# A nanobody against an OmpR/PhoB-type domain

How does a binder hold a surface that is oily and charged at once? This site on an OmpR/PhoB-type domain-containing protein from Alphaproteobacteria sets leucines and phenylalanines beside acidic and basic side chains. Covering the hydrophobic groups is favorable, but any polar group buried along with them needs a partner to replace the water it loses.

The target sequence: MIILAADAVGAVSPQWNQGCDGFPQKLLGFLDLELDVITYRVRRNGRIIHLTPTAFRLLYHLIKNPRRVYSRDELKNAAWPHAVHVGPRTVDVHIGRLRTALNAVGGHNFIRTVRSVGYALAE

The starting binder, a 117-residue nanobody: QLQLVESGGGLVQAGGSLRLSCTASGSWFAMGWFRQGPGKEREFVAVISYGGKNTYYVDSVKGRFTISRDNAKNTLYLQMNSLKSEDTAVYYCAANRYANKGSFDYWGKGTRVTVSS

The two are predicted to dock like this:
Amino acid sequence: MIILAADAVGAVSPQWNQGCDGFPQKLLGFLDLELDVITYRVRRNGRIIHLTPTAFRLLYHLIKNPRRVYSRDELKNAAWPHAVHVGPRTVDVHIGRLRTALNAVGGHNFIRTVRSVGYALAE
Amino acid sequence: QLQLVESGGGLVQAGGSLRLSCTASGSWFAMGWFRQGPGKEREFVAVISYGGKNTYYVDSVKGRFTISRDNAKNTLYLQMNSLKSEDTAVYYCAANRYANKGSFDYWGKGTRVTVSS
Repeated sequence: MIILAADAVGAVSPQWNQGCDGFPQKLLGFLDLELDVITYRVRRNGRIIHLTPTAFRLLYHLIKNPRRVYSRDELKNAAWPHAVHVGPRTVDVHIGRLRTALNAVGGHNFIRTVRSVGYALAE
Repeated sequence: QLQLVESGGGLVQAGGSLRLSCTASGSWFAMGWFRQGPGKEREFVAVISYGGKNTYYVDSVKGRFTISRDNAKNTLYLQMNSLKSEDTAVYYCAANRYANKGSFDYWGKGTRVTVSS
């Protein structure tokens, strides 16, 4: 009785994180950009980038879903979670600071503005 | 046309060594190796981050295999030492542009490693 699990020919690759719990949960990344959520360290191409806590929270939220366009309200709620009254222009200012910090070490701009919608981490 | 091309497979005696290479186009945050032995499911072997500081290995290869990458050449390596017959498999290179879930989106065609006694 051969269960023709033709599983050998499934072409569907196993999820690589099955059985390797440390790596994906503790380090987020996008191309040459790395976030260490334990130490709150941000590196681009190996070089440390200093971010304010707010800029880090913005980046953290953006990097969890690359290419997704987040509205200013979504980013506000993620970066200022404790009921701070923050206008949309404050989000724009902090996104600008984040973009400047990430670009200061060189490389492509990863913070994309989508006019009238919001911001995304994308190449 | 994003491609991953493995090389370096072959026949080797138990206790021997091989070095696998995978040439990739573009920049990838995570790159890794998987293998599929005869009659077995494909299994994870090792993964490395873009900067090379974060590596993880399946327990059965720890201490024997070393993953590394050369970003200037867009090449991933797997140094395999102290090879055993159970290491016989087709080895696949895999890559992702980001890491926020446990699946790889891009795969090579594989390179065969046969370990004889």

All structures and changes in binding here are predicted, not measured. Numbering runs sequentially along each chain, without an antibody scheme. Every mutation is in the binder, and each mutant is built on the incumbent, the best design so far. Mutations carry forward only when their mutant beats it.

## The hydrophobic patch and the CDR3 loop

Val47→Leu lengthens a framework side chain that rests against target Phe23. The predicted verdict is a loss. The mutant has no reliable placement on the target, so its contacts are unknown, but leucine may be too long for the space valine fills.

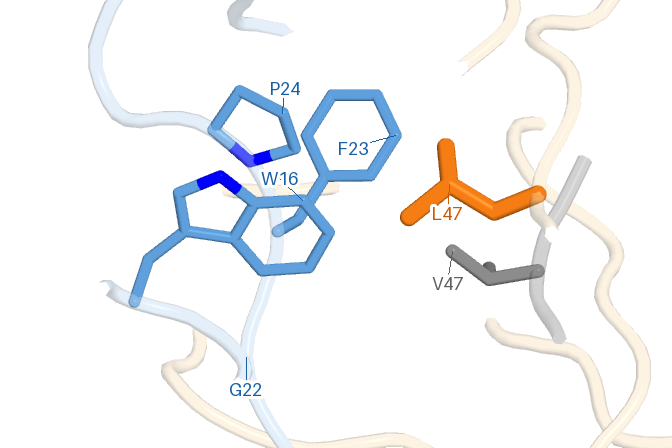
Val47→Leu near target Trp16, Phe23 and Pro24, with the old side chain gray, the new one orange and target residues blue. Throughout, dashed lines are the polar contacts of just the one model drawn; only those that persist from model to model count as bonds in the text.

Lys53→Arg, Arg97→Trp and Phe104→Val come together. Binder Lys53 sits near the like charge of target Arg43, and binder Phe104 has no steady partner. Arg97, in the binder's CDR3 loop, lies against target Leu31, shares a backbone hydrogen bond with it and forms a salt bridge with target Glu123. This mutant is predicted to bind less strongly than the incumbent. No clear pose emerges. Losing the salt bridge is a plausible cause, though the three effects cannot be separated.

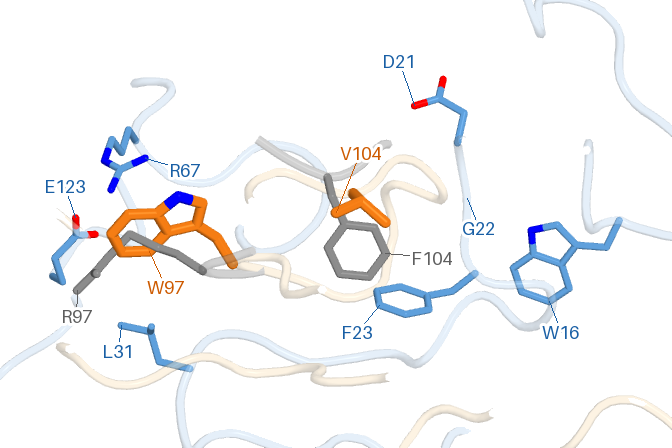
Arg97→Trp and Phe104→Val, with target Trp16, Phe23, Leu31, Arg67 and Glu123.

Arg97→Ser changes only that partner of target Leu31 and Glu123. Computed against the incumbent, the outcome is negative for binding. The pose is uncertain. Serine has the same backbone groups as arginine, so the missing charge or long aliphatic stem probably explains the drop.

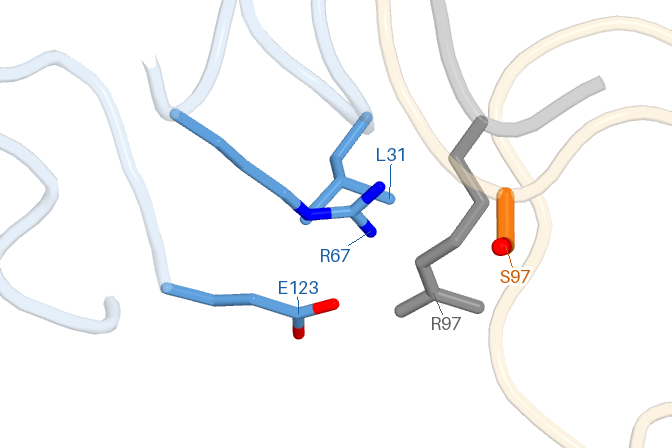
Arg97→Ser laid onto the earlier design's pose, beside target Leu31, Arg67 and Glu123.

Ser27→Val and Tyr50→Arg accompany Arg97→Trp. Binder Ser27 grazes target Leu31, while binder Tyr50 meets target Leu31, Asp32 and Asn45. The expected effect on affinity is detrimental. There is no dependable structure to inspect, but the result again fits a need for arginine at binder position 97.

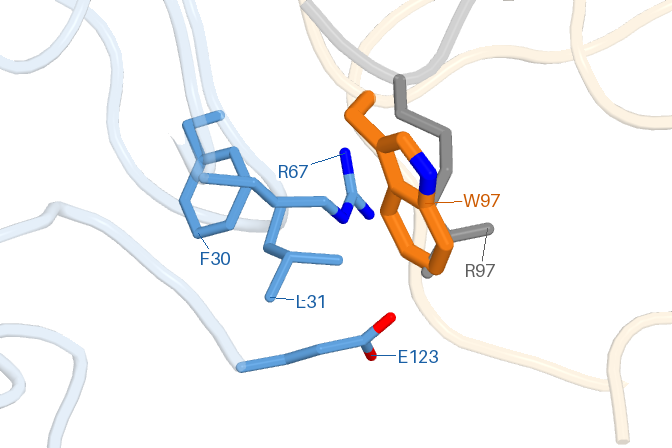
Arg97→Trp among target Phe30, Leu31, Arg67 and Glu123.

## Along the target's strand

Ala99→Gly removes a methyl group from a residue whose backbone hydrogen-bonds to that of target Gly29. Modelled binding is on par with the incumbent's, so alanine stays. The pose shifts and the bond survives, consistent with a contact that needs no side chain.

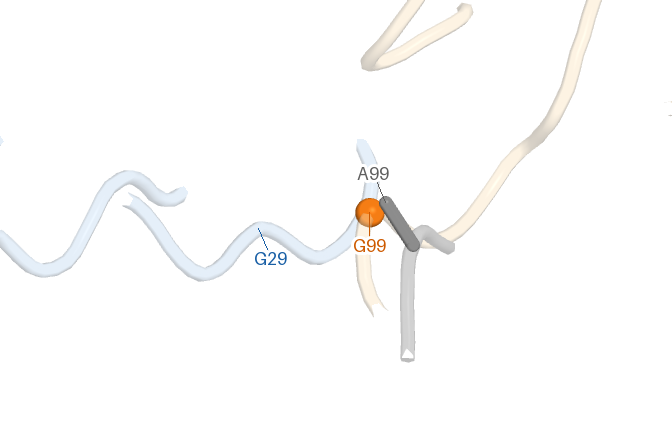
Ala99→Gly beside target Gly29.

The next mutant combines Trp28→Phe, Phe29→Asp and Arg97→Tyr. Binder Trp28 only brushes target Leu31, but binder Phe29 spreads across target Leu27 through Leu31, plus Glu34. The computed verdict is a loss. The complex is poorly defined. Aspartate would put a negative charge among leucines and near a glutamate, although replacing binder Arg97 could be reason enough.

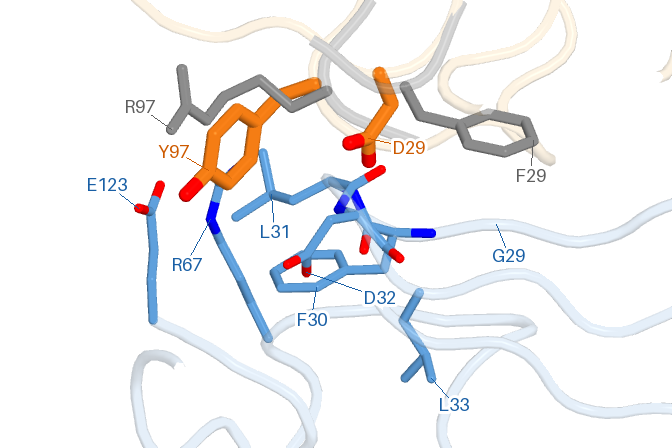
Phe29→Asp and Arg97→Tyr laid onto the earlier design's pose, with target Gly29 through Leu33, Arg67 and Glu123.

Asn96→Pro alters a residue with no lasting target contact. The mutant is expected to bind less strongly than the incumbent. It finds no convincing pose, and direct contacts do not explain why. Proline restricts the backbone and lacks an amide hydrogen, so it may distort the loop carrying binder Arg97.

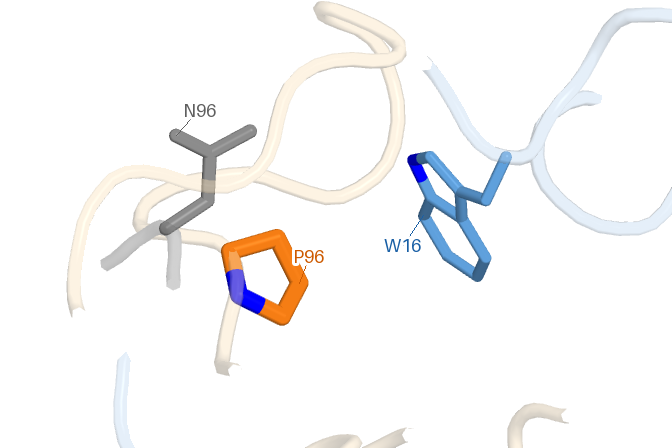
Asn96→Pro with target Trp16.

## The CDR2 loop and its neighbors

Tyr50→Asn, Gly51→Ser and Lys101→Ile change two loops. Binder Tyr50 touches target Leu31, Asp32 and Asn45, the backbone of binder Gly51 hydrogen-bonds to target Glu34, and binder Lys101 skims target Trp16. Against the incumbent, the computed outcome is strongly positive for binding, and all three mutations carry forward.

In a shifted pose, Asn50 still touches target Leu31 and Asp32 and adds a backbone hydrogen bond to target Glu34. Ser51 bonds to that glutamate through both backbone and side chain. Ile101 contacts target Phe23 and Leu27 and pairs its backbone with the latter's. Elsewhere, binder Tyr56 reaches target Phe23, binder Lys53 sheds its close charge opposition with target Arg43, and binder Asn100 loses a hydrogen bond to the backbone of target Lys64. A better-satisfied carboxylate and more hydrophobic cover probably both help, but no single mutation can claim the gain.

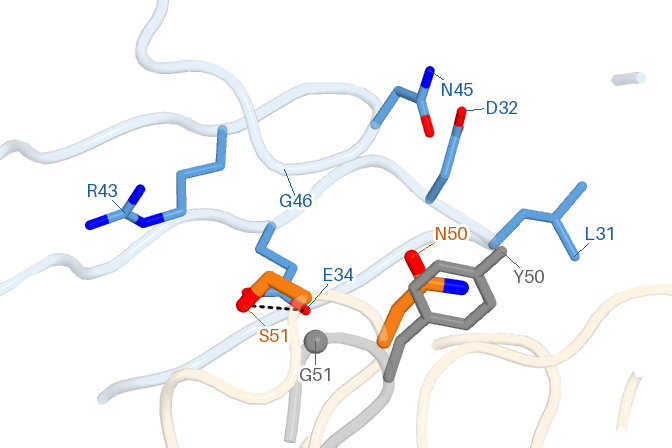
Tyr50→Asn and Gly51→Ser, with target Leu31, Asp32, Glu34, Arg43 and Asn45.

Phe29→Tyr, Tyr56→Arg and Asn100→Asp follow. Binder Phe29 covers the target's leucine-rich stretch, binder Tyr56 lies on target Gly22, Phe23 and Pro24, and binder Asn100 lightly touches target Gln25, Leu27 and Leu28. The predicted effect on affinity is severely detrimental. No trustworthy pose remains. Each mutation adds polarity or charge near hydrophobic surface, which may make burial costly.

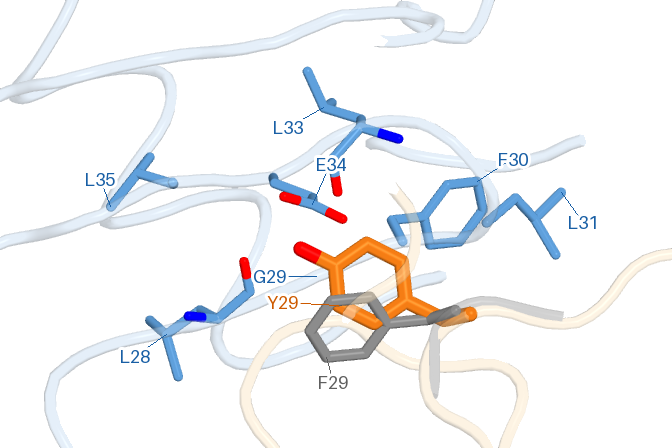
Phe29→Tyr laid onto the earlier design's pose, with target Leu28 through Leu31 and Glu34.

Trp28→Pro, Asn54→Tyr and Asn100→Ser replace two marginal contacts along with binder Asn54, which leans on target Leu27. For this mutant, predicted binding is level with the incumbent's. Tyr54 keeps that contact and hydrogen-bonds to target Asp36, while Pro28 and Ser100 stay peripheral. The new bond may only repay the cost of displacing water, or the mutations may offset one another.

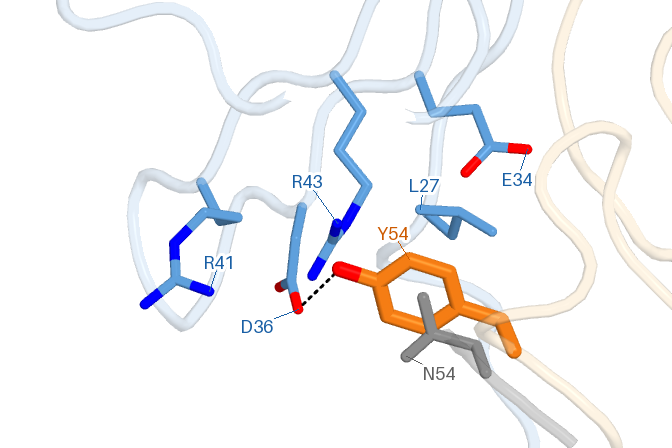
Asn54→Tyr near target Leu27, Glu34, Asp36, Arg41 and Arg43.

## The rim of the interface

Trp28→Thr shrinks a residue that only just reaches target Leu31. The predicted verdict is a gain, and this mutant becomes the incumbent. Thr28 touches that leucine just as lightly, so its contacts do not explain the result. The pose shifts, and perhaps the smaller side chain lets the loop settle better.

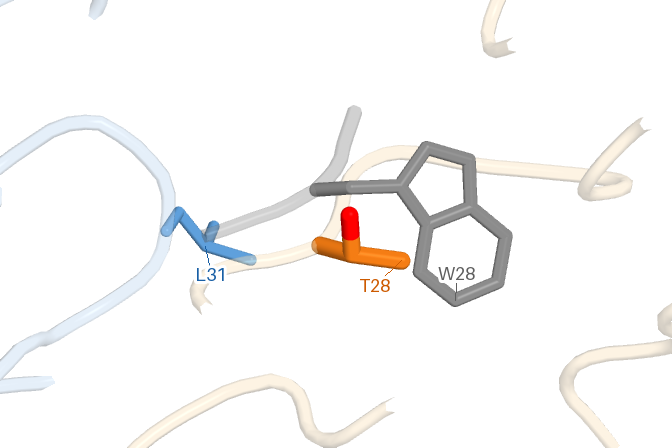
Trp28→Thr beside target Leu31.

Lys53→Glu reverses the charge of a side chain lying against target Arg43. The mutant is modelled to bind about as strongly as the incumbent. Glu53 keeps the contact without forming a salt bridge, binder Phe44 gains target Cys20, and binder Tyr56 loses target Pro24. Water may screen the charges enough that their sign matters little.

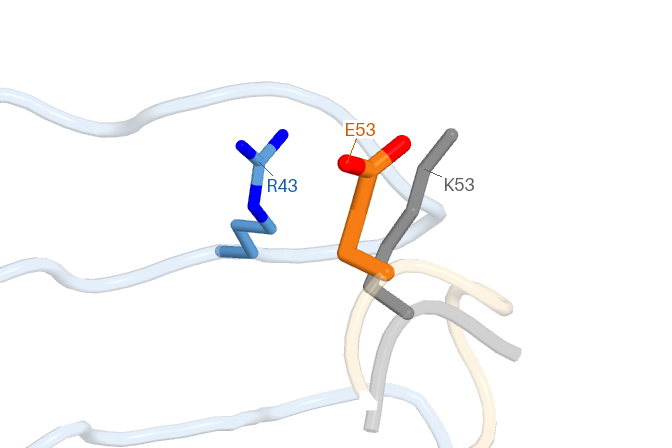
Lys53→Glu next to target Arg43.

Ser103→Gln extends a residue that has no consistent target partner in the incumbent. The computed outcome is flat for binding. Although the pose moves, glutamine finds no steady partner either, which probably explains the tie.

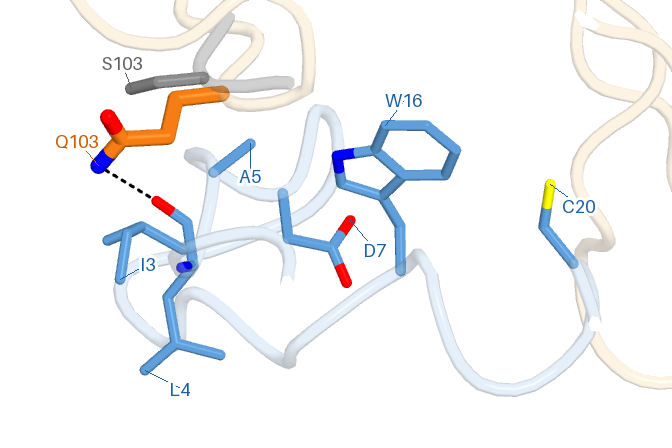
Ser103→Gln with target Ile3, Leu4, Asp7, Trp16 and Cys20.

## The acidic patch and the helix

Asn50→Phe puts a ring where asparagine touches target Leu31 and Asp32 and makes a backbone bond to target Glu34. No appreciable effect on affinity is expected. In a shifted pose, Phe50 retains all of these and also reaches target Asn45. Since the hydrogen bond comes from the backbone, quite different side chains can apparently serve.

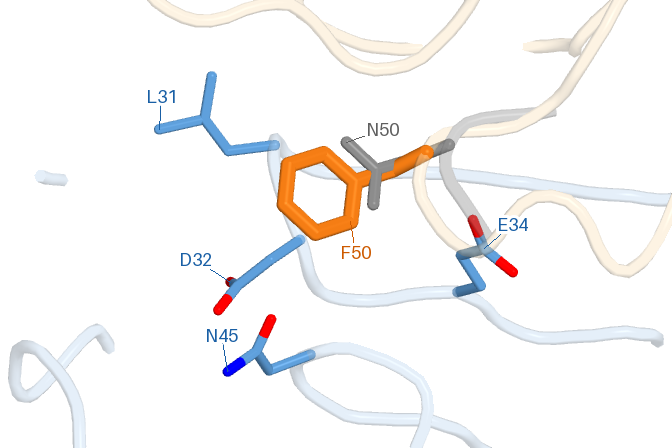
Asn50→Phe among target Leu31, Asp32, Glu34 and Asn45.

Ser49→Trp, Asn50→Leu and Tyr56→Phe alter two hydrogen-bond partners of target Glu34 and the ring covering target Phe23 and Pro24. Predicted binding is far weaker than the incumbent's. The mutant cannot be placed with confidence. Tryptophan is a reasonable suspect because it replaces a small, bonded hydroxyl with a bulky ring system, but it is not tested alone.

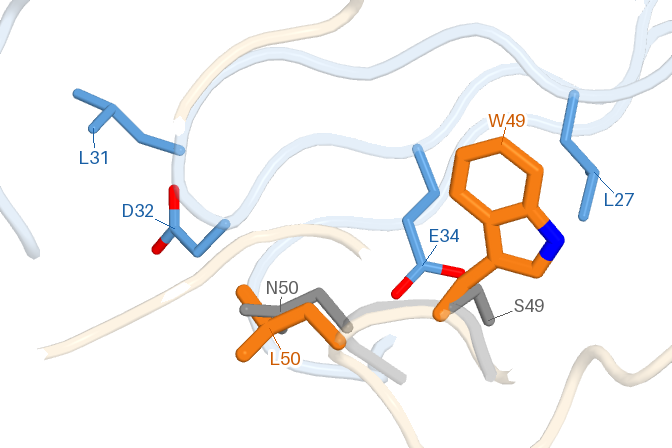
Asn50→Leu and Ser49→Trp, with target Leu27, Leu31, Asp32 and Glu34.

Asn50→Ile, Tyr56→Ser and Ile101→Leu change the residues meeting, respectively, the target's acidic patch, its helical Phe23 and Pro24, and its Leu27. The modelled verdict is a large loss. No pose is well supported. Serine would leave the helix less covered, though the altered branching at binder positions 50 and 101 could also contribute.

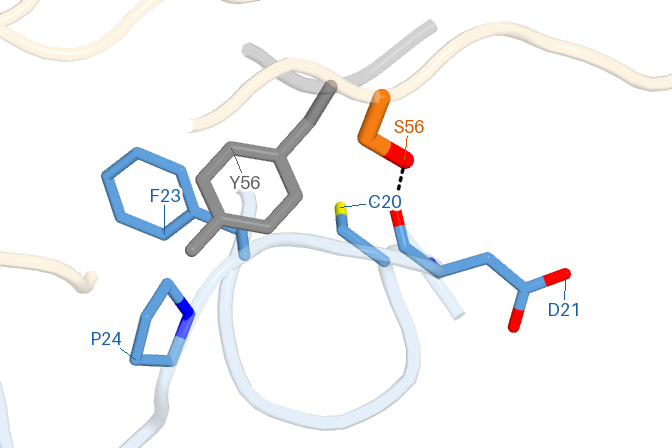
Tyr56→Ser near target Cys20, Asp21, Phe23 and Pro24.

## Around the target's Gly29

Ala99→Gly is now made in the current incumbent, where alanine still pairs its backbone with target Gly29. The mutant is predicted to bind more strongly and becomes the incumbent. The hydrogen bond persists and the pose shifts, just as when this mutation was neutral, so contacts do not explain the difference. Glycine's flexibility may pay off only alongside the mutations adopted since.

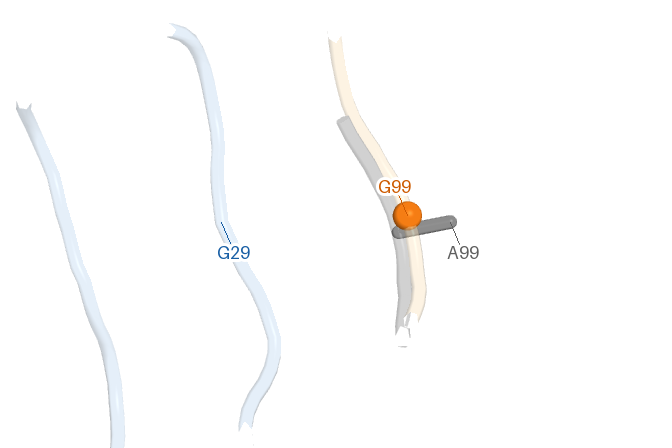
Ala99→Gly opposite target Gly29.

Phe29→His changes the ring that contacts target Leu27, Leu28, Gly29, Leu31 and Glu34. Computed against the incumbent, the outcome is strongly negative for binding. As the pose shifts, His29 loses target Leu27 and Leu28 but hydrogen-bonds to the backbone of target Leu31, and binder Phe104 meets target Trp16. These additions apparently cannot repay the lost hydrophobic packing.

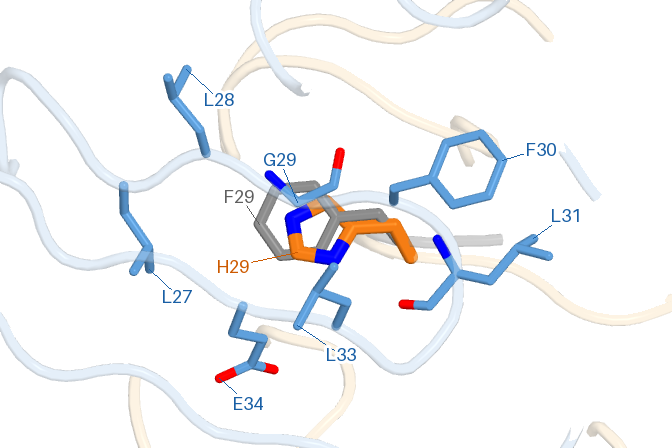
Phe29→His against target Leu27 through Leu31, Leu33 and Glu34.

## The whole interface

The best design carries Trp28→Thr, Tyr50→Asn, Gly51→Ser, Ala99→Gly and Lys101→Ile. It is predicted to bind far better than the start, with a confidently modelled interface.

Its sequence: QLQLVESGGGLVQAGGSLRLSCTASGSTFAMGWFRQGPGKEREFVAVISNSGKNTYYVDSVKGRFTISRDNAKNTLYLQMNSLKSEDTAVYYCAANRYGNIGSFDYWGKGTRVTVSS

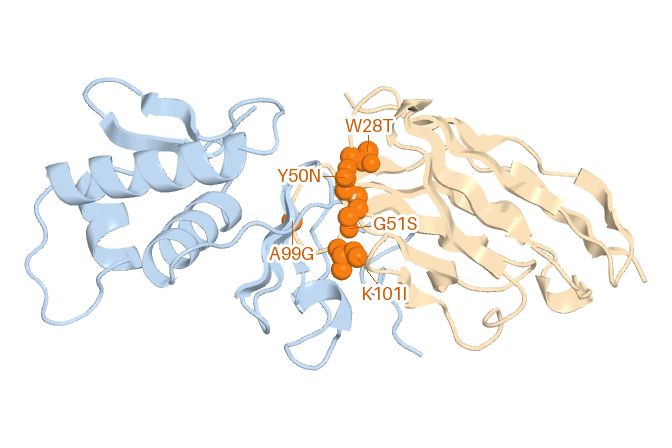
The final complex, with the target pale blue, the binder pale orange and side chains that differ from the start as orange spheres.

The predictions favor a binder whose backbone follows the target's strand and adjoining loop, with binder Arg97, Gly99 and Ile101 hydrogen-bonding to target Leu31, Gly29 and Leu27, respectively. Arginine is preferred at 97, where it also reaches target Glu123, despite lying near target Arg67.

Around that pairing, they favor hydrophobic cover: binder Phe29 over the target's leucines, binder Tyr56 on target Phe23 and Pro24, and the untested binder Tyr98 on target Phe30 and Pro66. Target Glu34 appears best served by small hydrogen-bond donors at binder positions 49 and 51, although that evidence comes from combined mutations. Binder position 50 accepts asparagine or phenylalanine, 28 does better with threonine than tryptophan, and 53 and 103 tolerate the single changes tried.

In the binder, the predictions argue against a polar residue at 29, leucine at 47, proline at 96 and giving up arginine at 97. They also caution against trading hydrophobic coverage of this strand for an extra hydrogen bond.